# Varying a nanobody against the DNA/RNA-binding protein Alba

A phenylalanine on one of Alba's helices is the landmark of this binding site, a large aromatic side chain around which the nanobody's CDR1 and CDR2 loops gather. We follow single changes to the nanobody, each compared with the best design so far. All structures and outcomes here are computed, with each verdict drawn from a model's assessment of the interface and none from an experiment.

Target sequence: MSEEKQKKPAKEEKTSKPTQTNENIVLIGKKPIMNYVVACLTFFNSGAQKVVIKARGRAISRAVDTVELLRRAFVKDLQLKGISIGTEEVTRGEGQKTNVSTIEITVAK

Starting nanobody: QLQLVESGGGLVQAGGSMRLSCAASRNIINLFLGWHRQAPGKQRELVAKIAGNFPKYADSVKGRFTISRDNTKNTVYLQMNSLKVEDTAVYYCAAYDPDTRTEYWGQGTQVTVSS

Predicted starting complex, target first:
Amino acid sequence: MSEEKQKKPAKEEKTSKPTQTNENIVLIGKKPIMNYVVACLTFFNSGAQKVVIKARGRAISRAVDTVELLRRAFVKDLQLKGISIGTEEVTRGEGQKTNVSTIEITVAK
Amino acid sequence: QLQLVESGGGLVQAGGSMRLSCAASRNIINLFLGWHRQAPGKQRELVAKIAGNFPKYADSVKGRFTISRDNTKNTVYLQMNSLKVEDTAVYYCAAYDPDTRTEYWGQGTQVTVSS
């Protein structure tokens, strides 16, 4: 866990973690879905056994799209190790608090 | 819209080589790209596809065909070596945009392998 690819959500976000652990994390944002598929393939091609795909709010459907495209097109025996869903409280610039849904999808070769 | 135009097909002897090109009308960097083929009387089948620089091939062409891309020329290639009569088909360039869920096809180019 040393390096973590950090994506900038279009939201007022802040603590998206650029986690640099031995975890291989792909944070889904507003970039083209190809970027996220390639990031996963790059991790696997470099010897990673497990990749964690994280998303929140409107990016959740894009995270599922990324995993399914990866599985169907390039890694047919991709194993779904787990799905965690949750809620993150985010504070806006005026002190407004809002809840945003989250997902973490763990996949392995 | 995206337009795809194949070129490079023709007649070739078995054992020979041929390179197909597919010119795209816009940037292809964020697209899944591929080649399909359809022999007379058969269903269209995948030949090769590529995401970024990660290719995948149908079993029937592994080791003989190579898909590649040149993003600066917006062009996709299919290098076909050790051609067999069974490779005779119309070859189609295809692209998929996962962000719009839109599929694009070229008009096809004929490849005929004679024995």
């Amino acid at each position: 866990m040393s390096e973590e690819k950090q994506k900038k959500p279009a939201k007022e976000e802040k603590t998206s973690k650029p986690t640099q652990t031995n975890e291989n994390i792909v944070l889904i944002g507003k970039k083209p879905i190809m970027n996220y598929v390639v990031a996963c393939l790059t991790f696997f091609n470099s010897g990673a056994q497990k990749v964690v795909i994280k998303a929140r709010g409107r990016a959740i459907s894009r995270a599922v799209d990324t995993v399914e495209l990866l599985r169907r097109a390039f890694v047919k025996d991709l194993q779904l190790k787990g799905i965690s869903i949750g809620t993150e409280e985010v504070t806006r610039g005026e002190g407004q608090k809002t809840n945003v849904s989250t997902i973490e999808i763990t996949v392995a070769k | 819209q995206l337009q795809l135009v194949e070129s490079g097909g023709g007649l070739v002897q078995a054992g020979g080589s041929m390179r197909l090109s597919c010119a795209a009308s816009r940037n292809i960097i964020n697209l899944f790209l591929g080649w399909h083929r359809q022999a007379p009387g058969k269903q269209r089948e995948l030949v090769a596809k590529i995401a970024g620089n990660f290719p995948k091939y149908a079993d029937s062409v592994k080791g003989r065909f190579t898909i590649s891309r040149d993003n600066t020329k917006n062009t996709v290639y299919l290098q076909m070596n050790s051609l067999k009569v069974e490779d005779t088909a119309v070859y189609y360039c295809a692209a998929y945009d996962p962000d719009t869920r839109t599929e694009y096809w070229g008009q096809g180019t004929q490849v005929t392998v004679s024995s």

Residues are numbered sequentially along each chain, not by an antibody convention. The landmark is target F74, which the binder initially meets with F32, A51 and K56. Binder F54 lies against target L41, T42 and N45, while CDR3 reaches target P32, I33, R62, D65 and L69.

## Trial 1: D99→W

D99→W, in CDR3, makes the modelled interaction far weaker. The aspartate rests against target P32 and I33, hydrogen-bonds to the I33 backbone and forms a salt bridge with target R62. With tryptophan, the model finds no reliable placement for the nanobody. A bulky, uncharged ring probably cannot replace those polar contacts, and D99 stays.

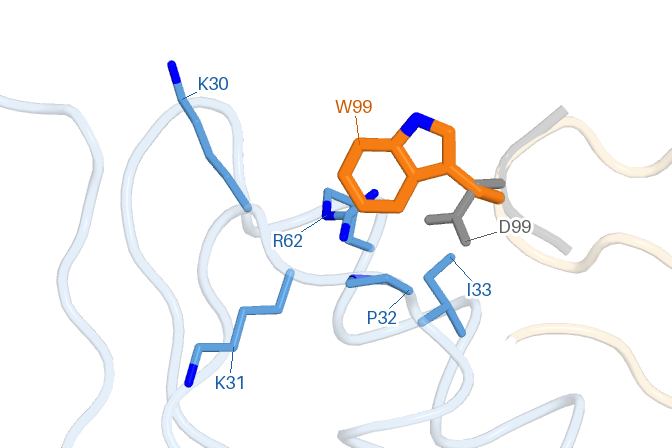
D99→W is overlaid on the earlier pose, with the old side chain gray, the new one orange and target K30, K31, P32, I33 and R62 blue. These views use one predicted model apiece and draw its polar contacts as dashes; the discussion ignores those that don't recur across predictions.

## Trial 2: F54→M

The CDR2 change F54→M gives a much poorer predicted binder. Phenylalanine covers a helical patch formed by target L41, T42 and N45, whereas the methionine variant has no dependable docked structure. Methionine is also hydrophobic, but it is flexible and lacks the broad, flat face that this patch may need. F54 is retained.

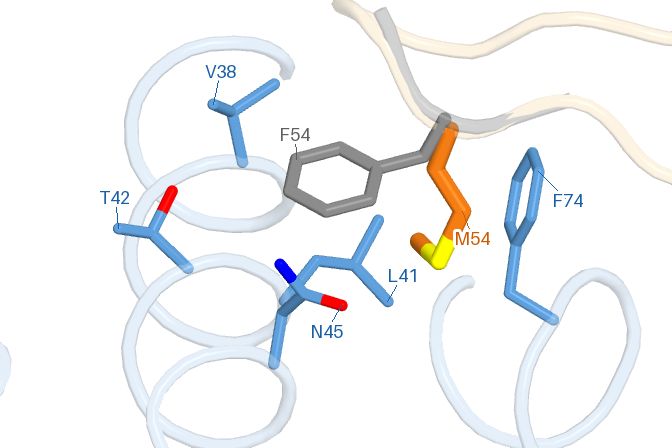
F54→M is laid onto the earlier pose beside target V38, L41, T42, N45 and F74.

## Trial 3: R101→I

With R101→I in CDR3, predicted binding is about the same. Arginine forms a salt bridge with target D65, while isoleucine makes no consistent contact with Alba. Elsewhere, binder F54 gains a contact with target V38. The salt bridge seems dispensable, as can happen when the attraction between charges barely repays the cost of shedding their water. The starting design remains the best so far.

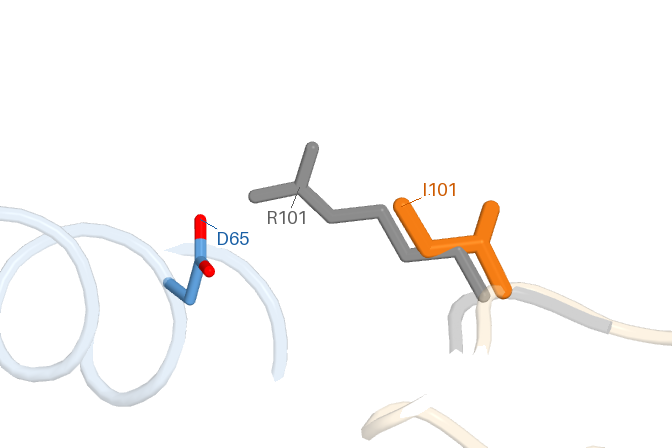
R101→I is shown with target D65.

## Trial 4: P98→Q

P98→Q, also in CDR3, is predicted to impair binding severely. Proline sits against target I33, and with glutamine the arrangement of the complex becomes uncertain. A longer, polar side chain plausibly fits badly beside this hydrophobic residue. The change is set aside.

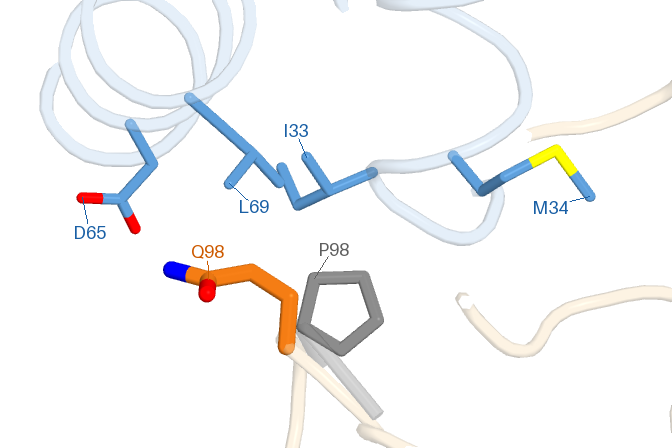
P98→Q appears among target I33, M34, D65 and L69.

## Trial 5: F54→W

The F54→W variant is predicted to bind far more weakly. Phenylalanine's packing against target L41, T42 and N45 gives way to a complex too uncertain to interpret. Tryptophan is aromatic but larger, so this result and the methionine result together suggest that the patch is selective about size and shape. F54 stays.

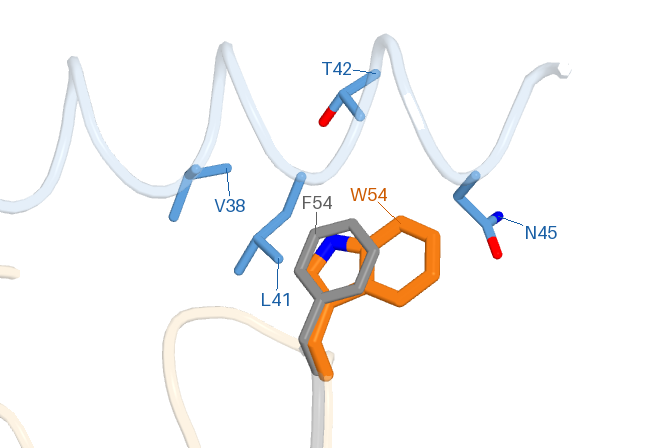
F54→W is superimposed on the earlier pose near target V38, L41, T42 and N45.

## Trial 6: D99→S

D99→S is expected to hurt binding greatly. Aspartate engages both the target's I33 backbone and its R62 side chain, but the serine variant cannot be placed with confidence. Serine is small and can form hydrogen bonds, so excess bulk cannot explain every loss here. The missing negative charge is a likelier common cause, and aspartate is kept.

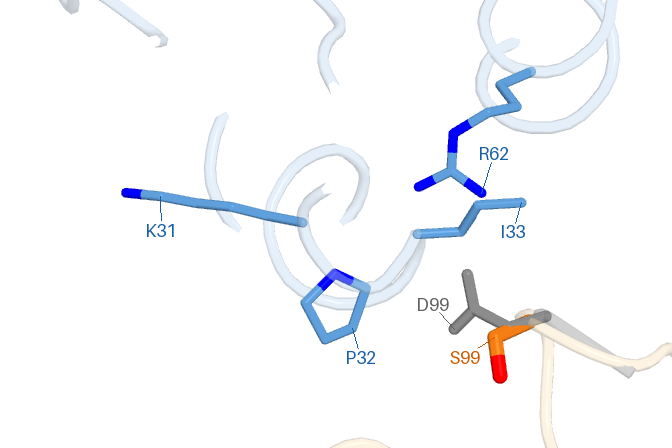
D99→S is laid onto the earlier pose with target K31, P32, I33 and R62.

## Trial 7: D99→F

After D99→F, the modelled interaction is much weaker. A phenyl ring might in principle lie against target P32 and I33, as aspartate does, yet no trustworthy binding geometry emerges. It has no acceptor to match aspartate's backbone hydrogen bond and no charge to pair with target R62. The change is dropped.

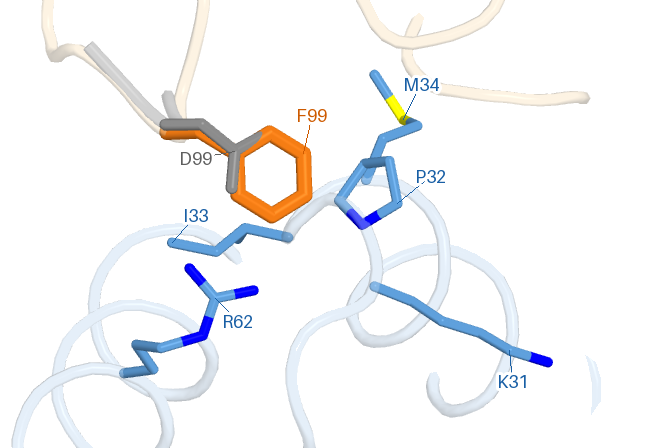
D99→F is overlaid on the earlier pose near target K31, P32, I33, M34 and R62.

## Trial 8: D99→M

D99→M yields a far poorer predicted binder. Aspartate's links to target P32, I33 and R62 again give way to an unreliable complex. Methionine can bend in ways that a ring cannot, so flexibility apparently does not make up for the lost carboxylate. The starting design still leads.

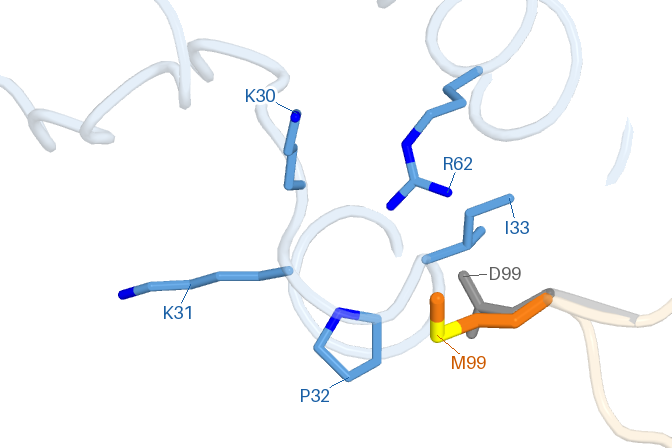
D99→M is set on the earlier pose beside target K30, K31, P32, I33 and R62.

## Trial 9: K56→I

K56→I, in CDR2, is predicted to improve binding. Lysine lies against target F74 and hydrogen-bonds to its backbone. Isoleucine gives up that bond and keeps the packing, and a branched hydrocarbon may suit the aromatic ring better than a flexible, charged chain does.

Binder F54 also picks up target V38, but that contact appears with R101→I too and brings no net gain there. I56 is carried forward in the new best design so far.

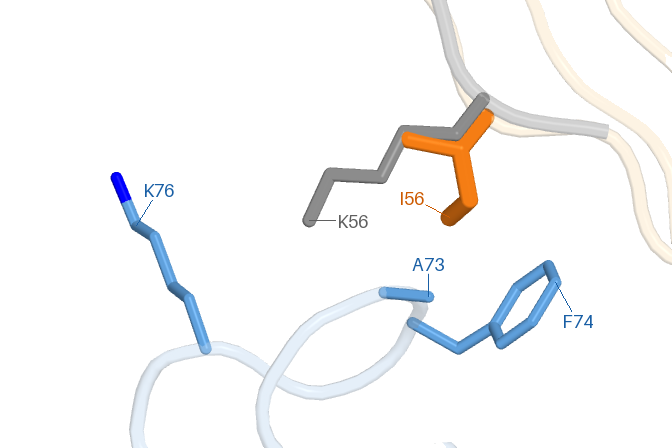
K56→I is shown beside target A73, F74 and K76.

## Trial 10: F32→Y

The CDR1 change F32→Y weakens the modelled interaction. Phenylalanine touches target M34, V37, L69 and F74, and tyrosine exchanges V37 for A73. Target M34 also loses its contact with binder A51 and gains one with binder P98. The added hydroxyl may be awkward in these nonpolar surroundings, through either its bulk or its polarity. Tyrosine is not adopted.

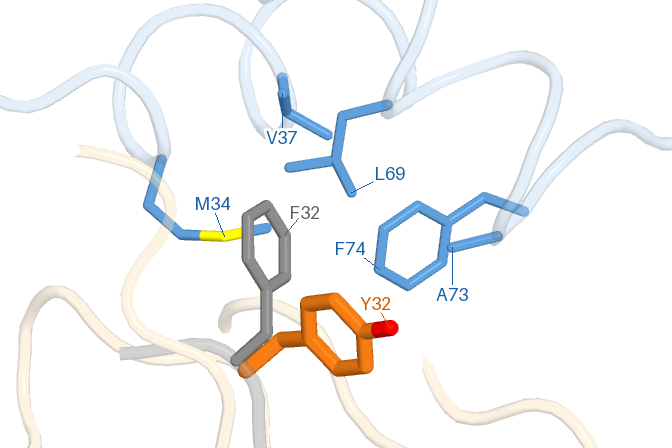
F32→Y appears among target M34, V37, L69, A73 and F74.

## Trial 11: R101→H

R101→H is expected to hurt binding. Arginine's salt bridge with target D65 is replaced by a glancing contact from the shorter histidine. Because isoleucine loses the same bridge without a clear penalty, the contacts do not fully explain this result. R101 remains.

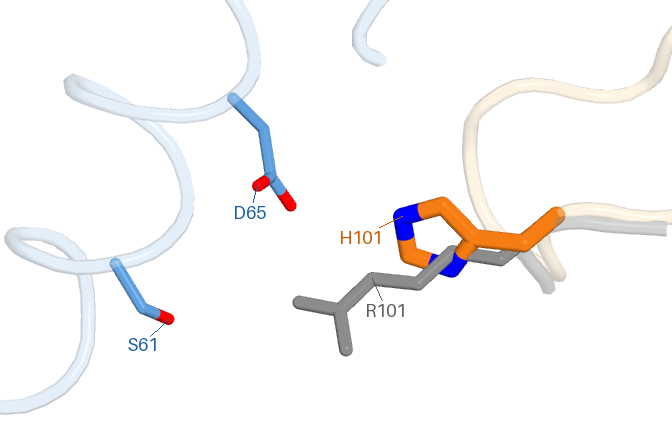
R101→H is drawn with target S61 and D65.

## Trial 12: A51→I

With A51→I in CDR2, the nanobody is predicted to bind much more weakly. Alanine's methyl group nestles against target M34 and F74, while the isoleucine variant has no convincing fit to Alba. Isoleucine suits position 56 beside the same target ring, but position 51 probably lacks room for it. Alanine is kept.

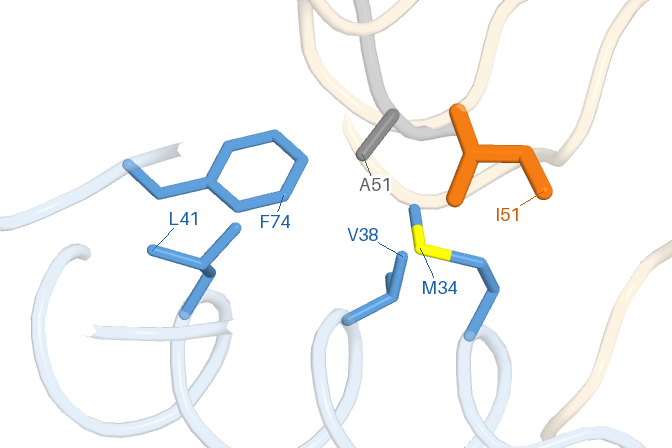
A51→I is shown near target M34, V38, L41 and F74.

## Trial 13: A51→V

A51→V is likewise predicted to impair binding sharply. Where alanine fits against target M34 and F74, valine leaves the nanobody's position in doubt. Even this modest enlargement, branching close to the backbone, appears to crowd the site. A51 stays.

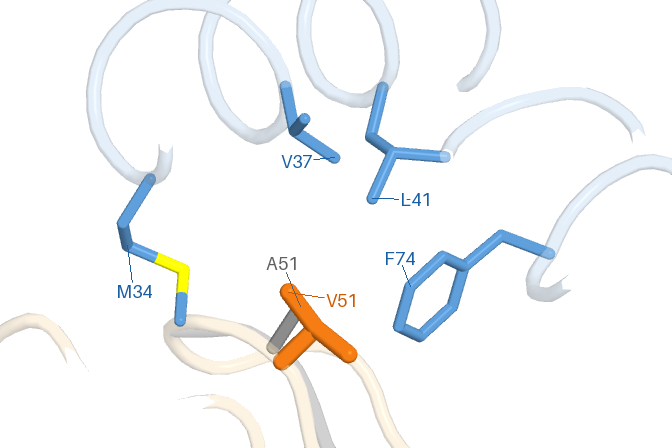
A51→V is laid onto the earlier pose with target M34, V37, L41 and F74.

## Trial 14: R101→Y

R101→Y leaves the modelled interaction essentially unchanged. Tyrosine rests against target D65 and hydrogen-bonds to it, in place of arginine's salt bridge. Position 101 thus tolerates quite different side chains, though not all, and a new hydrogen bond need not bring a net gain. Arginine is retained.

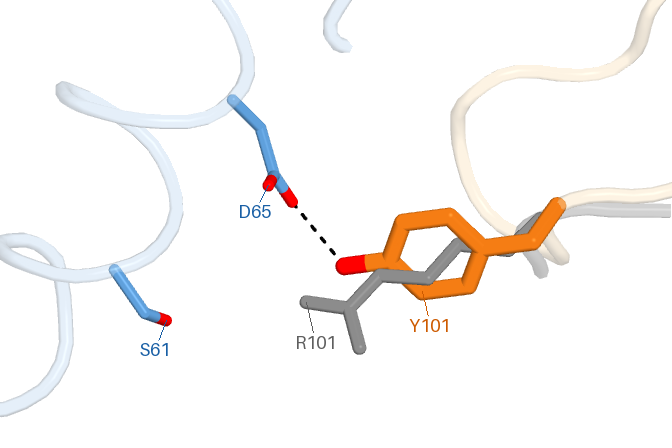
R101→Y appears beside target S61 and D65.

## Trial 15: K49→R

The CDR2 change K49→R produces a better predicted binder. In the current design, lysine hydrogen-bonds to the backbone of target A73 and lies against A73 and F74. Arginine has exactly the same partners, so the contacts alone do not explain the gain. Its flat guanidinium group may offer better hydrogen-bond geometry or a broader packing surface. R49 joins I56 in the best design so far.

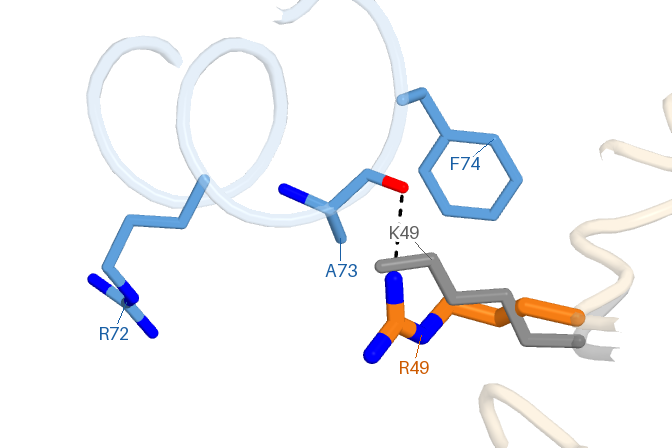
K49→R is shown with target R72, A73 and F74.

## Trial 16: D99→G

D99→G makes the modelled interaction far weaker. Glycine removes the side chain that reaches target P32, I33 and R62, and no credible complex results. It may also loosen CDR3, but the feature shared by all the replacements here is the missing carboxylate. Even with R49 and I56 present, D99 appears necessary, and it stays.

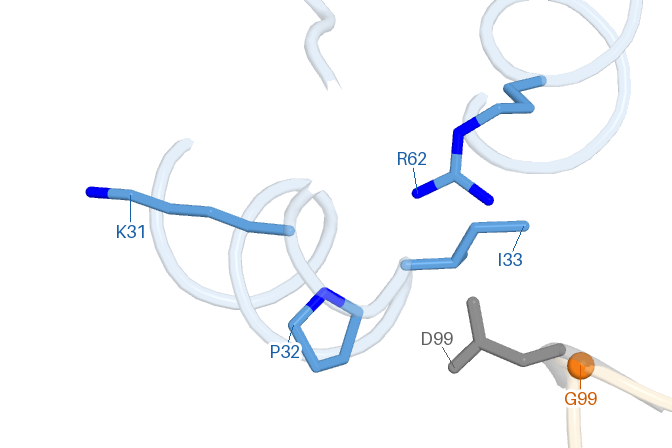
D99→G is drawn near target K31, P32, I33 and R62.

## Trial 17: F32→L

With F32→L, the nanobody is predicted to bind more tightly. Phenylalanine reaches target M34, V37, L69 and F74, of which leucine keeps only F74. Target M34 trades binder A51 for P98, but it does so with tyrosine as well, so that shift alone cannot account for the gain.

One reading is that this spot is crowded and a smaller hydrophobic side chain lets the surfaces settle together. Notice that touching more residues does not guarantee a better fit. L32 is carried forward with R49 and I56.

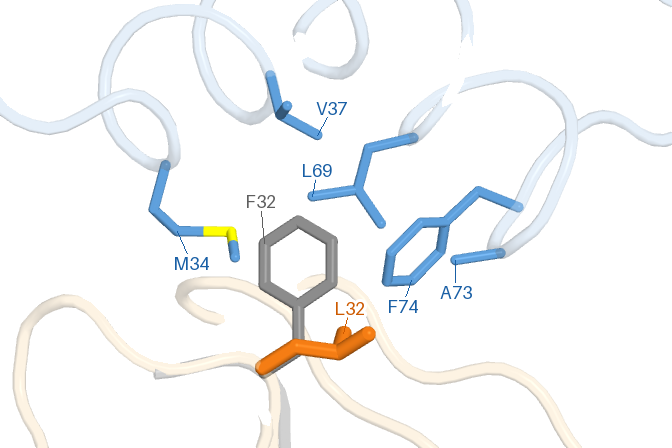
F32→L appears among target M34, V37, L69, A73 and F74.

## Trial 18: P98→A

P98→A has little effect on predicted binding. Proline now touches target I33, M34 and L69, whereas alanine keeps only I33. The proline ring therefore seems unnecessary. The contrast with glutamine suggests a need for a compact, nonpolar residue, although glutamine is tested in an earlier design. P98 is kept.

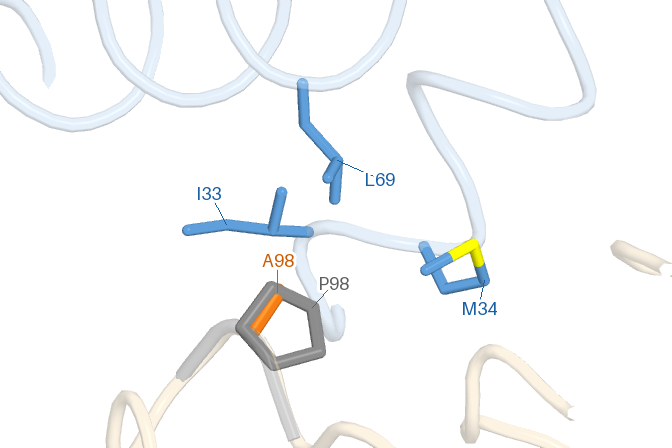
P98→A is shown beside target I33, M34 and L69.

## The final design: F32→L, K49→R and K56→I

The best design overall combines F32→L, K49→R and K56→I. It is a far better predicted binder than the starting nanobody, and its interface is modelled with confidence. Each changed residue touches target F74.

Final nanobody: QLQLVESGGGLVQAGGSMRLSCAASRNIINLLLGWHRQAPGKQRELVARIAGNFPIYADSVKGRFTISRDNTKNTVYLQMNSLKVEDTAVYYCAAYDPDTRTEYWGQGTQVTVSS

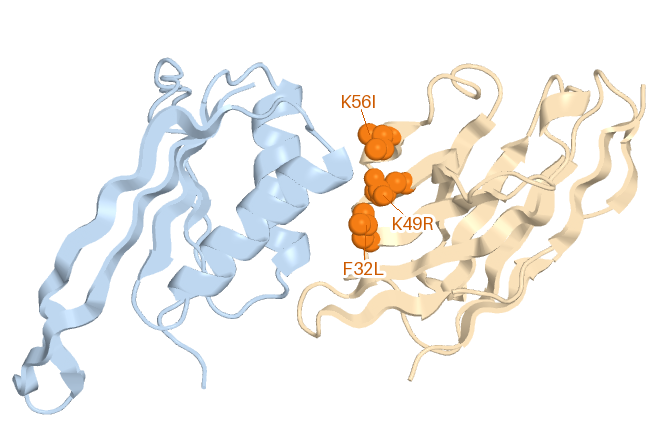
The whole final complex shows Alba in pale blue and the nanobody in pale orange, with the changed side chains L32, R49 and I56 as orange spheres.

## What Alba wants from a binder

Around target F74, the predictions favor carefully sized nonpolar side chains: leucine at binder position 32, alanine at 51 and isoleucine at 56. They prefer arginine to lysine at 49, where it hydrogen-bonds to the target's A73 backbone. Avoid tyrosine at 32 and the branched valine or isoleucine at 51.

Two further binder positions appear to anchor the interface. Position 54 favors phenylalanine against target V38, L41, T42 and N45, and neither methionine nor tryptophan substitutes for it. Position 99 favors aspartate, which engages the target's I33 backbone and R62. Every uncharged replacement tried there, large or small, is predicted to impair binding severely.

The models allow more freedom at binder positions 98 and 101. Proline or alanine serves at 98, where glutamine should be avoided. At 101, isoleucine and tyrosine are each expected to do about as well as arginine, while histidine is expected to hurt.